The target is a TatD family hydrolase from Dictyoglomus.

Target sequence: MWTDTHVHLNDERIYPQWREYVERAKKNGVVSFFVVGYDWESSLRANHLSIFEGIYSIIGVHPHESSSPYVDELDWKSLVTEKTLAIGEIGLDYYRLHSPKEKQKEVFSRFIQFAKEVNRPIVIHCRDAWKDLIDIMKAEKVWEVGGIMHSYSGSYETFKLVSEWNFLFSFSGPITYPNAKNLREVLKKIPLEYIVIETDAPYLPPQSCRGKMNEPAYLPEIAEKISELKNVSLEDLSIKFRENLKNLFGKEI

Starting minibinder: MRERIRKFYRELIRELLEFIKKNPDNRELLSKLRKALANAKGEKELMKVYKKAFKIVRKYREKKEKR

Folding the sequences together gives this model.
């Protein structure tokens, strides 16, 4: 049984038919869904979906949304519920600067502080911003709450550093791509107790589904790839991933 | 943008009220929530109605999850 640790059922392309996407995923053994916000409205949708069994919310501001007036104008603490597992998606994205770097850093720091205030782990996005990301994570003492490095694309050296801070590392569709040899080599070096999986749907379909919109029903293809790469049965992976999540969140997911 | 947020809250609240309606023991509570929704004029009022309805529905879901 699988948990999709990062899915956007709250995305406008999925949300109108979210029940159908969830039911297809359940047929494939996906029983838990972490629905991730990236702004206020999507965070509220994530919370709304978390009413249903097996659906949890993650609320926050994606680096692309750092310039939104709603970052400052709205009471983010008021959105936290008992089904809100973490604060995220937050972090830095220097690949495409939809918001200035300095604004991204400001908002990232503030949402780490928010996570500590509400005692929740964080879910981190990083693209082309590793130095600044690590500097902020150290300055804000992220080990006080821990988190998940979403769709990990960093080096093994970065893994070694961040793994000391109570972090899990999720892998998504890119692990299946022909040209992702370096990513697979990093995955092979990372011990299983640090690994979880996600789809990031509707984005990043696994290789067999390129050209189609991604969905949580494809999560088992990512698990199958990891089973092959780590030479570990799917049953043992399922148990290990659930143990990893229990250790991070302090409760059965 | 503010009107979009209010409209969004109203839609979500209506969904929650339909869940509450399915349990006839909640008739008085449903009536109170419908009055609060009708009287809510701004997003802060709508947010309060939403949070109250959310808590009620979660309470029922939590009870079922325990079996």
């Amino acid at each position: 049984m699988w948990t999709d640790t990062h899915v956007h059922l709250n995305d406008e392309r999925i949300y109108p038919q979210w029940r159908e996407y969830v039911e297809r995923a359940k047929k494939n053994g996906v029983v838990s869904f972490f629905v991730v916000g990236y702004d206020w409205e999507s965070s509220l949708r994530a919370n709304h979906l978390s009413i249903f069994e097996g659906i949890y919310s993650i609320i926050g501001v994606h680096p692309h949304e750092s310039s939104s007036p709603y970052v400052d104008e709205l009471d983010w603490k008021s959105l936290v519920t008992e089904k809100t597992l973490a604060i995220g998606e937050i972090g830095l994205d220097y690949y495409r600067l939809h918001s200035p770097k300095e604004k991204q850093k400001e908002v990232f720091s503030r949402f780490i502080q928010f996570a500590k205030e509400v005692n929740r782990p964080i879910v981190i996005h990083c693209r082309d911003a590793w130095k600044d990301l690590i500097d902020i994570m150290k300055a804000e003492k992220v080990w006080e709450v821990g988190g998940i490095m979403h769709s990990y694309s960093g080096s093994y050296e970065t893994f070694k550093l961040v793994s000391e801070w109570n972090f899990l590392f999720s892998f998504s569709g890119p692990i299946t791509y022909p040209n992702a040899k370096n990513l697979r080599e990093v995955l092979k070096k990372i011990p299983l107790e640090y690994i979880v999986i996600e789809t990031d749907a509707p984005y990043l379909p696994p290789q067999s589904c390129r050209g189609k919109m991604n969905e949580p029903a494809y999560l088992p293809e990512i698990a199958e790839k990891i089973s092959e790469l780590k030479n570990v049965s799917l049953e043992d992976l399922s148990i290990k991933f659930r143990e990893n999540l229990k250790n991070l969140f302090g409760k059965e997911i | 943008m503010r009107e979009r947020i209010r409209k969004f809250y109203r839609e979500l609240i209506r969904e929650l009220l339909e869940f509450i309606k399915k349990n006839p023991d909640n008739r008085e509570l449903l009536s109170k929530l419908r009055k609060a929704l009708a009287n809510a004029k701004g997003e802060k009022e709508l947010m309060k109605v939403y949070k109250k309805a959310f808590k009620i529905v979660r309470k029922y879901r939590e009870k079922k999850e325990k079996r």

All structures and effects described here come from computation, and none has been measured experimentally.

## Variant 1

Problem. In the binder's first helix, Phe8 lies against target Glu41, Leu44 and Arg45, and Leu16 against target His48 and Ile51. How do F8Y and L16A compare with the starting design, the initial incumbent?

Solution. Computed binding goes down, and no reliable pose emerges. The added hydroxyl or the lost hydrophobic bulk could be responsible. The incumbent stays.

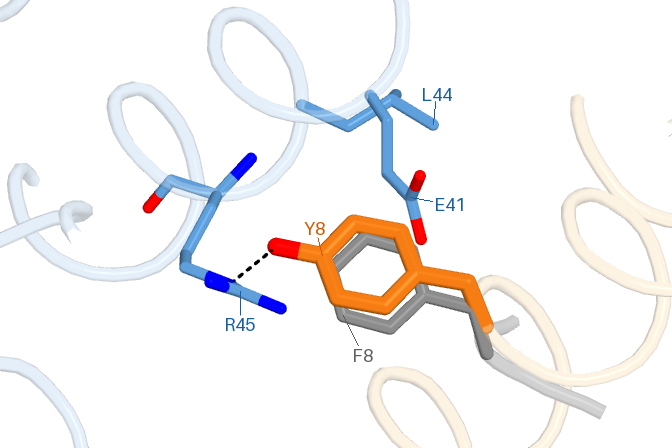
F8Y near target Glu41, Leu44 and Arg45, with the old side chain gray, the new one orange and target residues blue. Each close-up shows one of several predicted models, with close polar atoms joined by dashes; some don't hold up in repeat predictions, and the text doesn't count them.

## Variant 2

Problem. Also in helix 1, Tyr9 touches target Leu44, and Glu15 hydrogen-bonds to target His48. What do Y9H and E15R do?

Solution. The pair is expected to reduce affinity and is dropped. The binder's placement is uncertain, but histidine may suit a leucine neighbor poorly, and arginine cannot accept a hydrogen bond as glutamate does.

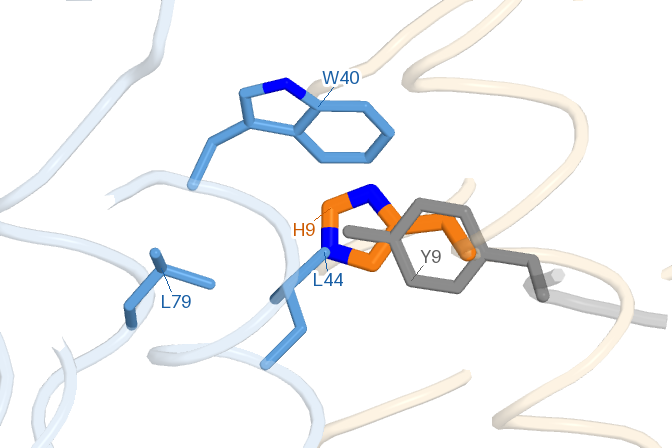
Y9H with target Trp40, Leu44 and Leu79.

## Variant 3

Problem. Y9W puts a larger ring where Tyr9 meets target Leu44. What follows?

Solution. Computed binding holds about level, so Tyr9 stays. Trp9 reaches target Leu79 as well as Leu44, and binder Ile5 and Phe8 meet target Trp40. Losses elsewhere, including binder Arg2's salt bridge to target Glu73, may offset these gains.

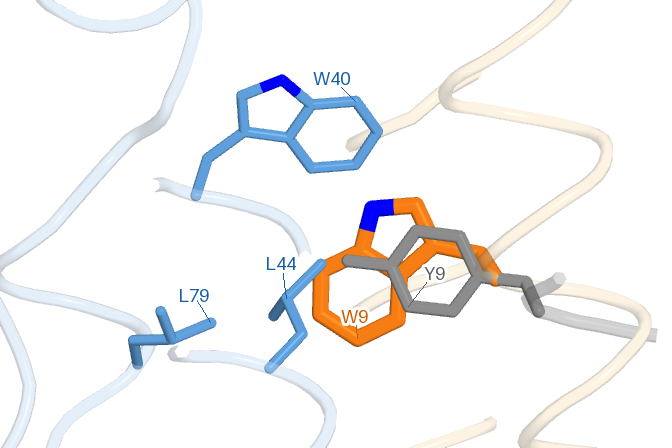
Y9W with target Trp40, Leu44 and Leu79.

## Variant 4

Problem. L16M alters the side chain against target His48 and Ile51, while N26P changes a binder loop residue with no lasting target contact. How does the variant fare?

Solution. Predicted affinity falls, and the incumbent stands. With no trustworthy pose, the cause is open: methionine is more flexible than leucine, and proline could distort the loop.

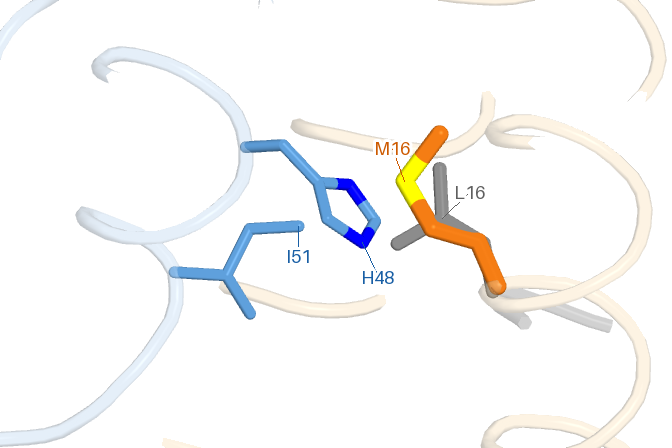
L16M with target His48 and Ile51.

## Variant 5

Problem. Leu12, in helix 1, rests on target Leu44 and His48, whereas Arg67, at the binder's tail, has no regular partner. What is the effect of L12T with R67Y?

Solution. Computed binding drops, and neither substitution is kept. The pose is unresolved. Threonine, being polar and a poor helix former, is a plausible cause, though R67Y cannot be excluded.

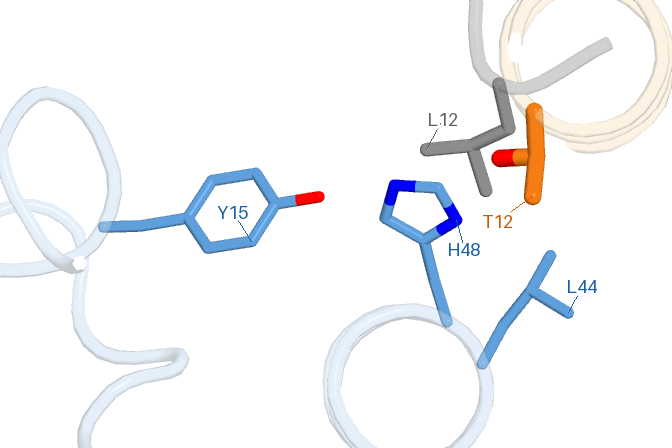
L12T with target Tyr15, Leu44 and His48.

## Variant 6

Problem. L12A and L16I change two leucines that flank target His48 and touch target Leu44 and Ile51, respectively. What happens?

Solution. Little change in affinity is expected, and the incumbent remains. Ala12 keeps only His48, while Ile16 preserves both of its partners. In this combination, a small, helix-friendly residue evidently suffices at position 12.

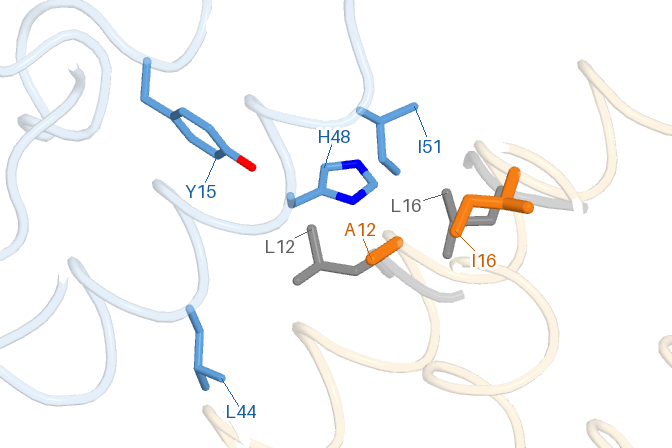
L16I and L12A with target Tyr15, Leu44, His48 and Ile51.

## Variant 7

Problem. Tyr50, in binder helix 3, lies against target Leu44 and His48 and hydrogen-bonds to the histidine. What does Y50N do?

Solution. It is expected to reduce affinity, so Tyr50 is retained. No dependable pose is found. Asparagine probably lacks the reach and surface to provide tyrosine's combination of packing and hydrogen bonding.

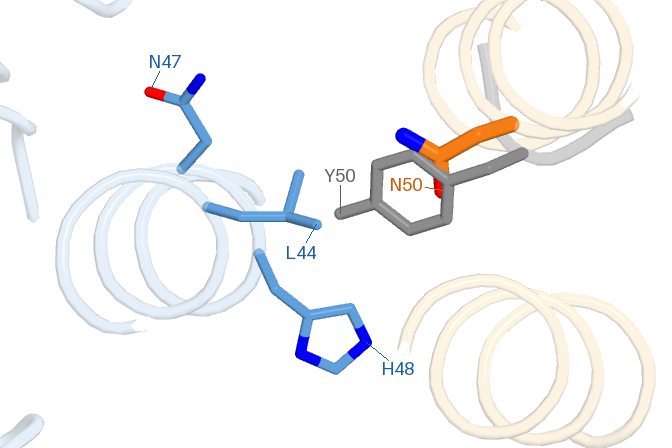
Y50N with target Leu44, Asn47 and His48.

## Variant 8

Problem. Arg58, in helix 3, hydrogen-bonds to the backbone of target Ile51 and forms a salt bridge with target Glu82. It also leans on Ile51 and on the like-charged target Lys83. How does R58P fare?

Solution. Computed binding goes down, leaving the incumbent in place. Pro58 makes no persistent target contact. Losing arginine's interactions, and perhaps bending the helix, seems to outweigh any relief from charge repulsion.

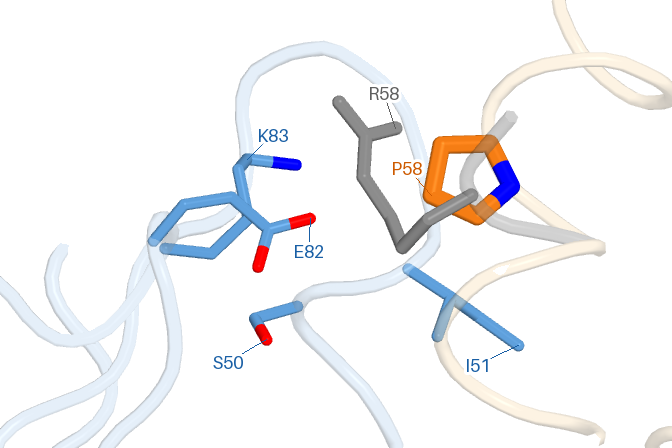
R58P with target Ser50, Ile51, Glu82 and Lys83.

## Variant 9

Problem. F8N replaces the ring that covers target Glu41, Leu44 and Arg45 with a small amide. What results?

Solution. Predicted affinity is about the same, and Phe8 stays. Asn8 hydrogen-bonds to Glu41, which binder Arg4 now also presses against. At this partly charged patch, a polar bond can apparently substitute for aromatic packing.

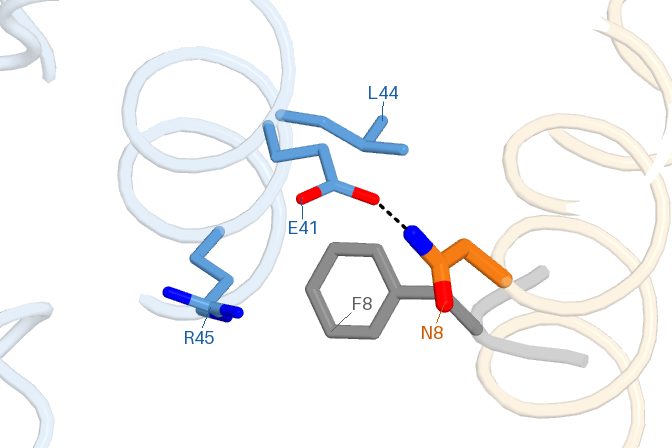
F8N with target Glu41, Leu44 and Arg45.

## Variant 10

Problem. Phe54, in helix 3, touches target Ile51 and Thr81. What is the effect of F54W?

Solution. The substitution is expected to enhance affinity, and this variant becomes the incumbent. Trp54 keeps both neighbors, extends to target Glu82 and Lys83, and hydrogen-bonds to the backbone of target Asn47. The broader ring and its NH donor likely explain the gain, which comes despite binder Arg58 losing its salt bridge to Glu82.

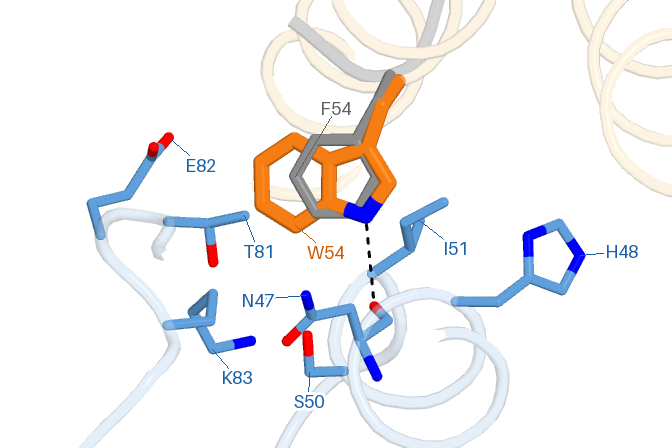
F54W with target Asn47, Ile51, Thr81, Glu82 and Lys83.

## Variant 11

Problem. Arg2, in helix 1, forms a salt bridge with target Glu73, and Glu43, in helix 3, grazes target Leu74. What do R2L and E43V do to the new incumbent?

Solution. Computed binding goes up, and both are carried forward. Leu2 has no consistent contact in this model, and Val43 still only brushes Leu74. The salt bridge appears dispensable, but the contacts do not explain the gain.

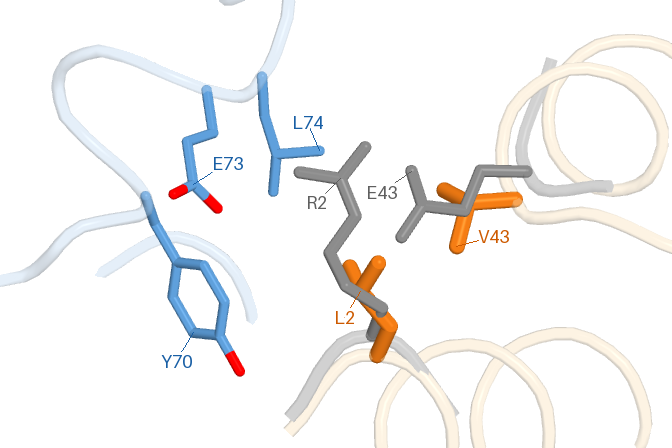
R2L and E43V with target Tyr70, Glu73 and Leu74.

## Variant 12

Problem. L12Y enlarges the residue against target Leu44 and His48. E65M removes a helix 3 charge that touches the similarly negative target Glu53. What is the net effect?

Solution. Together they are expected to reduce affinity and are set aside. Tyr12 adds packing and a hydrogen bond with target Arg45, and Met65 still touches Glu53. However, binder Phe8 loses Leu44 and Arg45, which suggests that tyrosine crowds it out, although E65M may contribute to the decline.

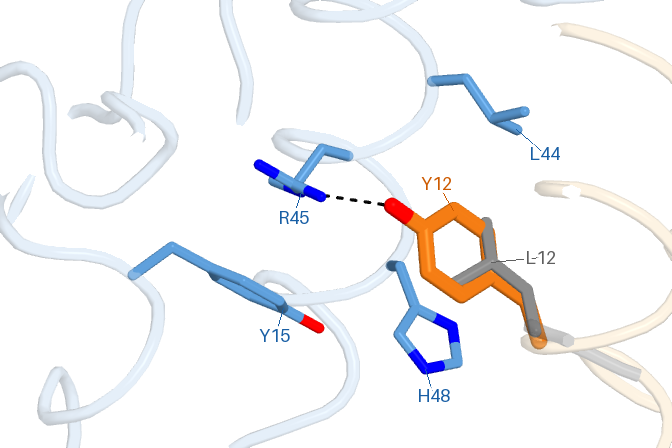
L12Y with target Tyr15, Leu44, Arg45 and His48.

## Variant 13

Problem. Binder Phe19, in helix 1, rests against target Phe52. How does F19L compare?

Solution. Computed binding hardly moves, and the incumbent stays. Leu19 only skims Phe52, while binder Ile5 picks up target Glu41 and binder Arg61 picks up target Ile51. The aromatic pairing seems to add little, or to be easily compensated.

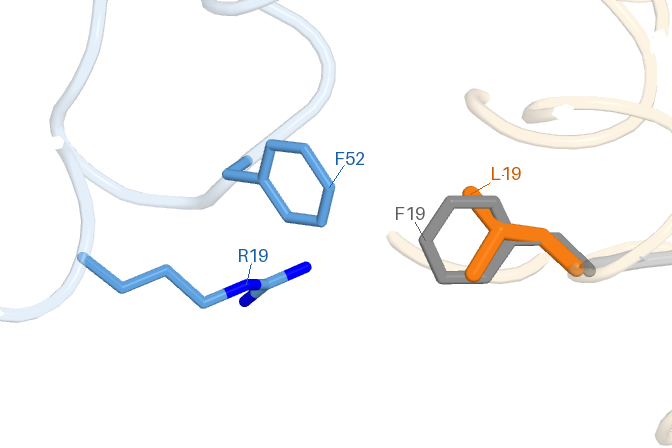
F19L with target Arg19 and Phe52.

## Variant 14

Problem. Arg4, in helix 1, makes a salt bridge with target Glu41, and Tyr50 packs beside target Leu44 and hydrogen-bonds to target His48. What follows from R4M with Y50L?

Solution. Predicted affinity falls sharply, and both are discarded. There is no credible pose to inspect. Neither new side chain can supply the old polar interaction, and the two losses cannot be separated.

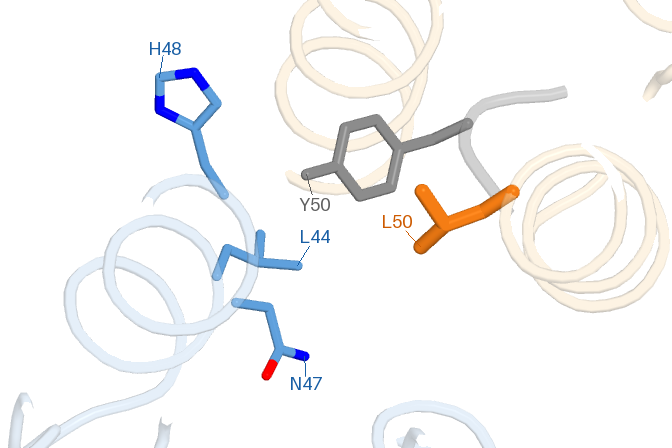
Y50L with target Leu44, Asn47 and His48.

## Variant 15

Problem. L12S alone places a small polar residue where Leu12 meets target Leu44 and His48. What happens?

Solution. Computed binding declines, so Leu12 stays. Ser12 touches only His48, and binder Tyr50 also loses Leu44. The alanine variant shed the same contacts without a penalty, so serine's polarity or weaker helix preference may matter more than size, though that variant also carried L16I.

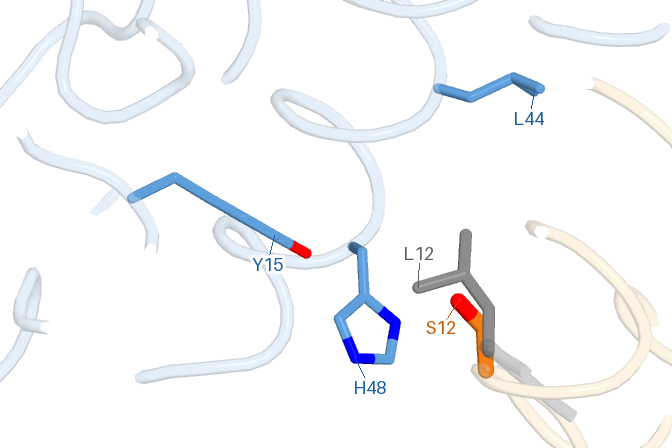
L12S with target Tyr15, Leu44 and His48.

## Variant 16

Problem. Leu12 and Tyr50 both contact target Leu44 and His48, with the tyrosine hydrogen-bonded to His48. How do L12H and Y50F fare?

Solution. They are expected to reduce affinity greatly, and the incumbent holds. The complex cannot be modelled with confidence. Polarity at position 12 and the missing hydroxyl at position 50 are both plausible causes, consistent with earlier variants.

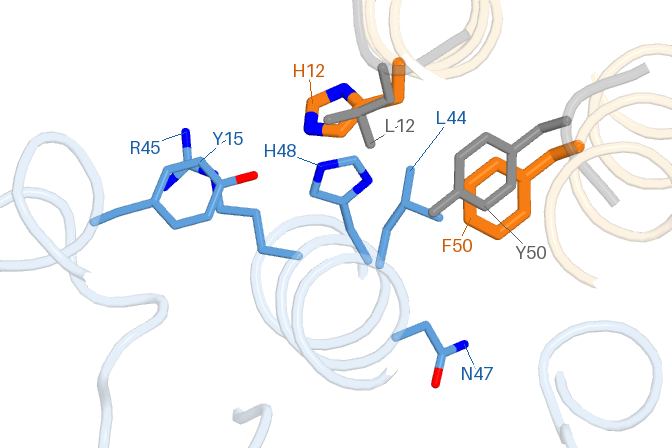
L12H and Y50F with target Tyr15, Leu44, Arg45, Asn47 and His48.

## Variant 17

Problem. Met1, at the binder's tip, touches target Tyr70 and forms a backbone hydrogen bond with it. Arg61, in helix 3, lies on target Phe52 and makes a salt bridge with target Glu53. What do M1S and R61L do?

Solution. Computed binding goes up, and both are adopted. Ser1 keeps the backbone bond. Leu61 contacts target Ile51 as well as Phe52, and binder Glu65 gains a hydrogen bond to the backbone of Glu53, while binder Phe19 loses Phe52. Leucine may suit this hydrophobic patch better than arginine, but neither substitution was tried alone.

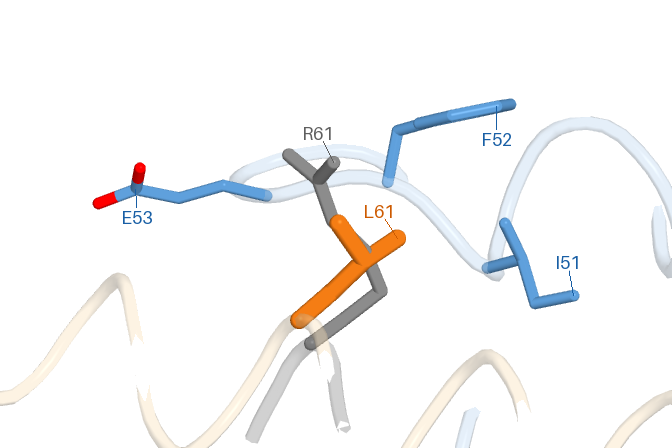
R61L with target Ile51, Phe52 and Glu53.

## The resulting design

Variant 17 is the best overall. It carries M1S, R2L, E43V, F54W and R61L, and its predicted binding is far stronger than the starting design's.

Final sequence: SLERIRKFYRELIRELLEFIKKNPDNRELLSKLRKALANAKGVKELMKVYKKAWKIVRKYLEKKEKR

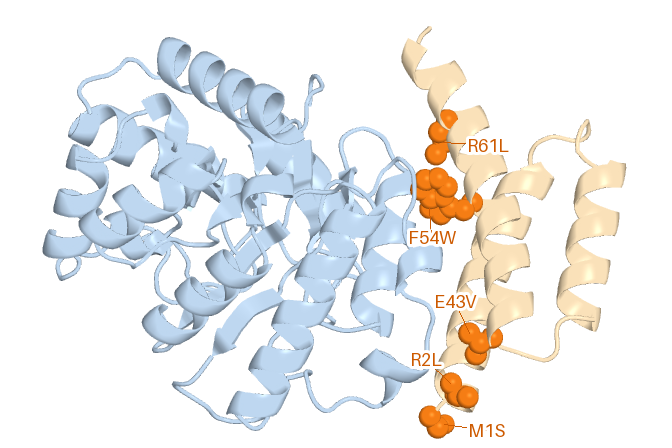
The final complex, with the target pale blue, the binder pale orange and side chains that differ from the start as orange spheres.

## What the target wants

The predictions favor a binder that covers the target helix bearing Leu44, His48 and Ile51 with nonpolar side chains and well-placed hydrogen bonds. Around Leu44 and His48, they favor tyrosine at binder position 50, leucine at 12 (alanine is tolerated alongside Ile16), and leucine or isoleucine at 16. Around target Ile51 and the neighboring loops, they favor tryptophan at binder position 54, the only gain traced to a single substitution, with arginine at 58 and probably leucine at 61.

Binder Arg4 and Glu15, paired with target Glu41 and His48, look worth keeping, although neither was changed alone. Binder positions 8, 9 and 19 are more forgiving, accepting asparagine, tryptophan and leucine, respectively, and the salt bridges to target Glu73, Glu82 and Glu53 appear expendable.

The predictions disfavor replacing binder Tyr50, putting proline at 58, and placing polar or bulky aromatic residues at 12, though much of that evidence comes from paired substitutions.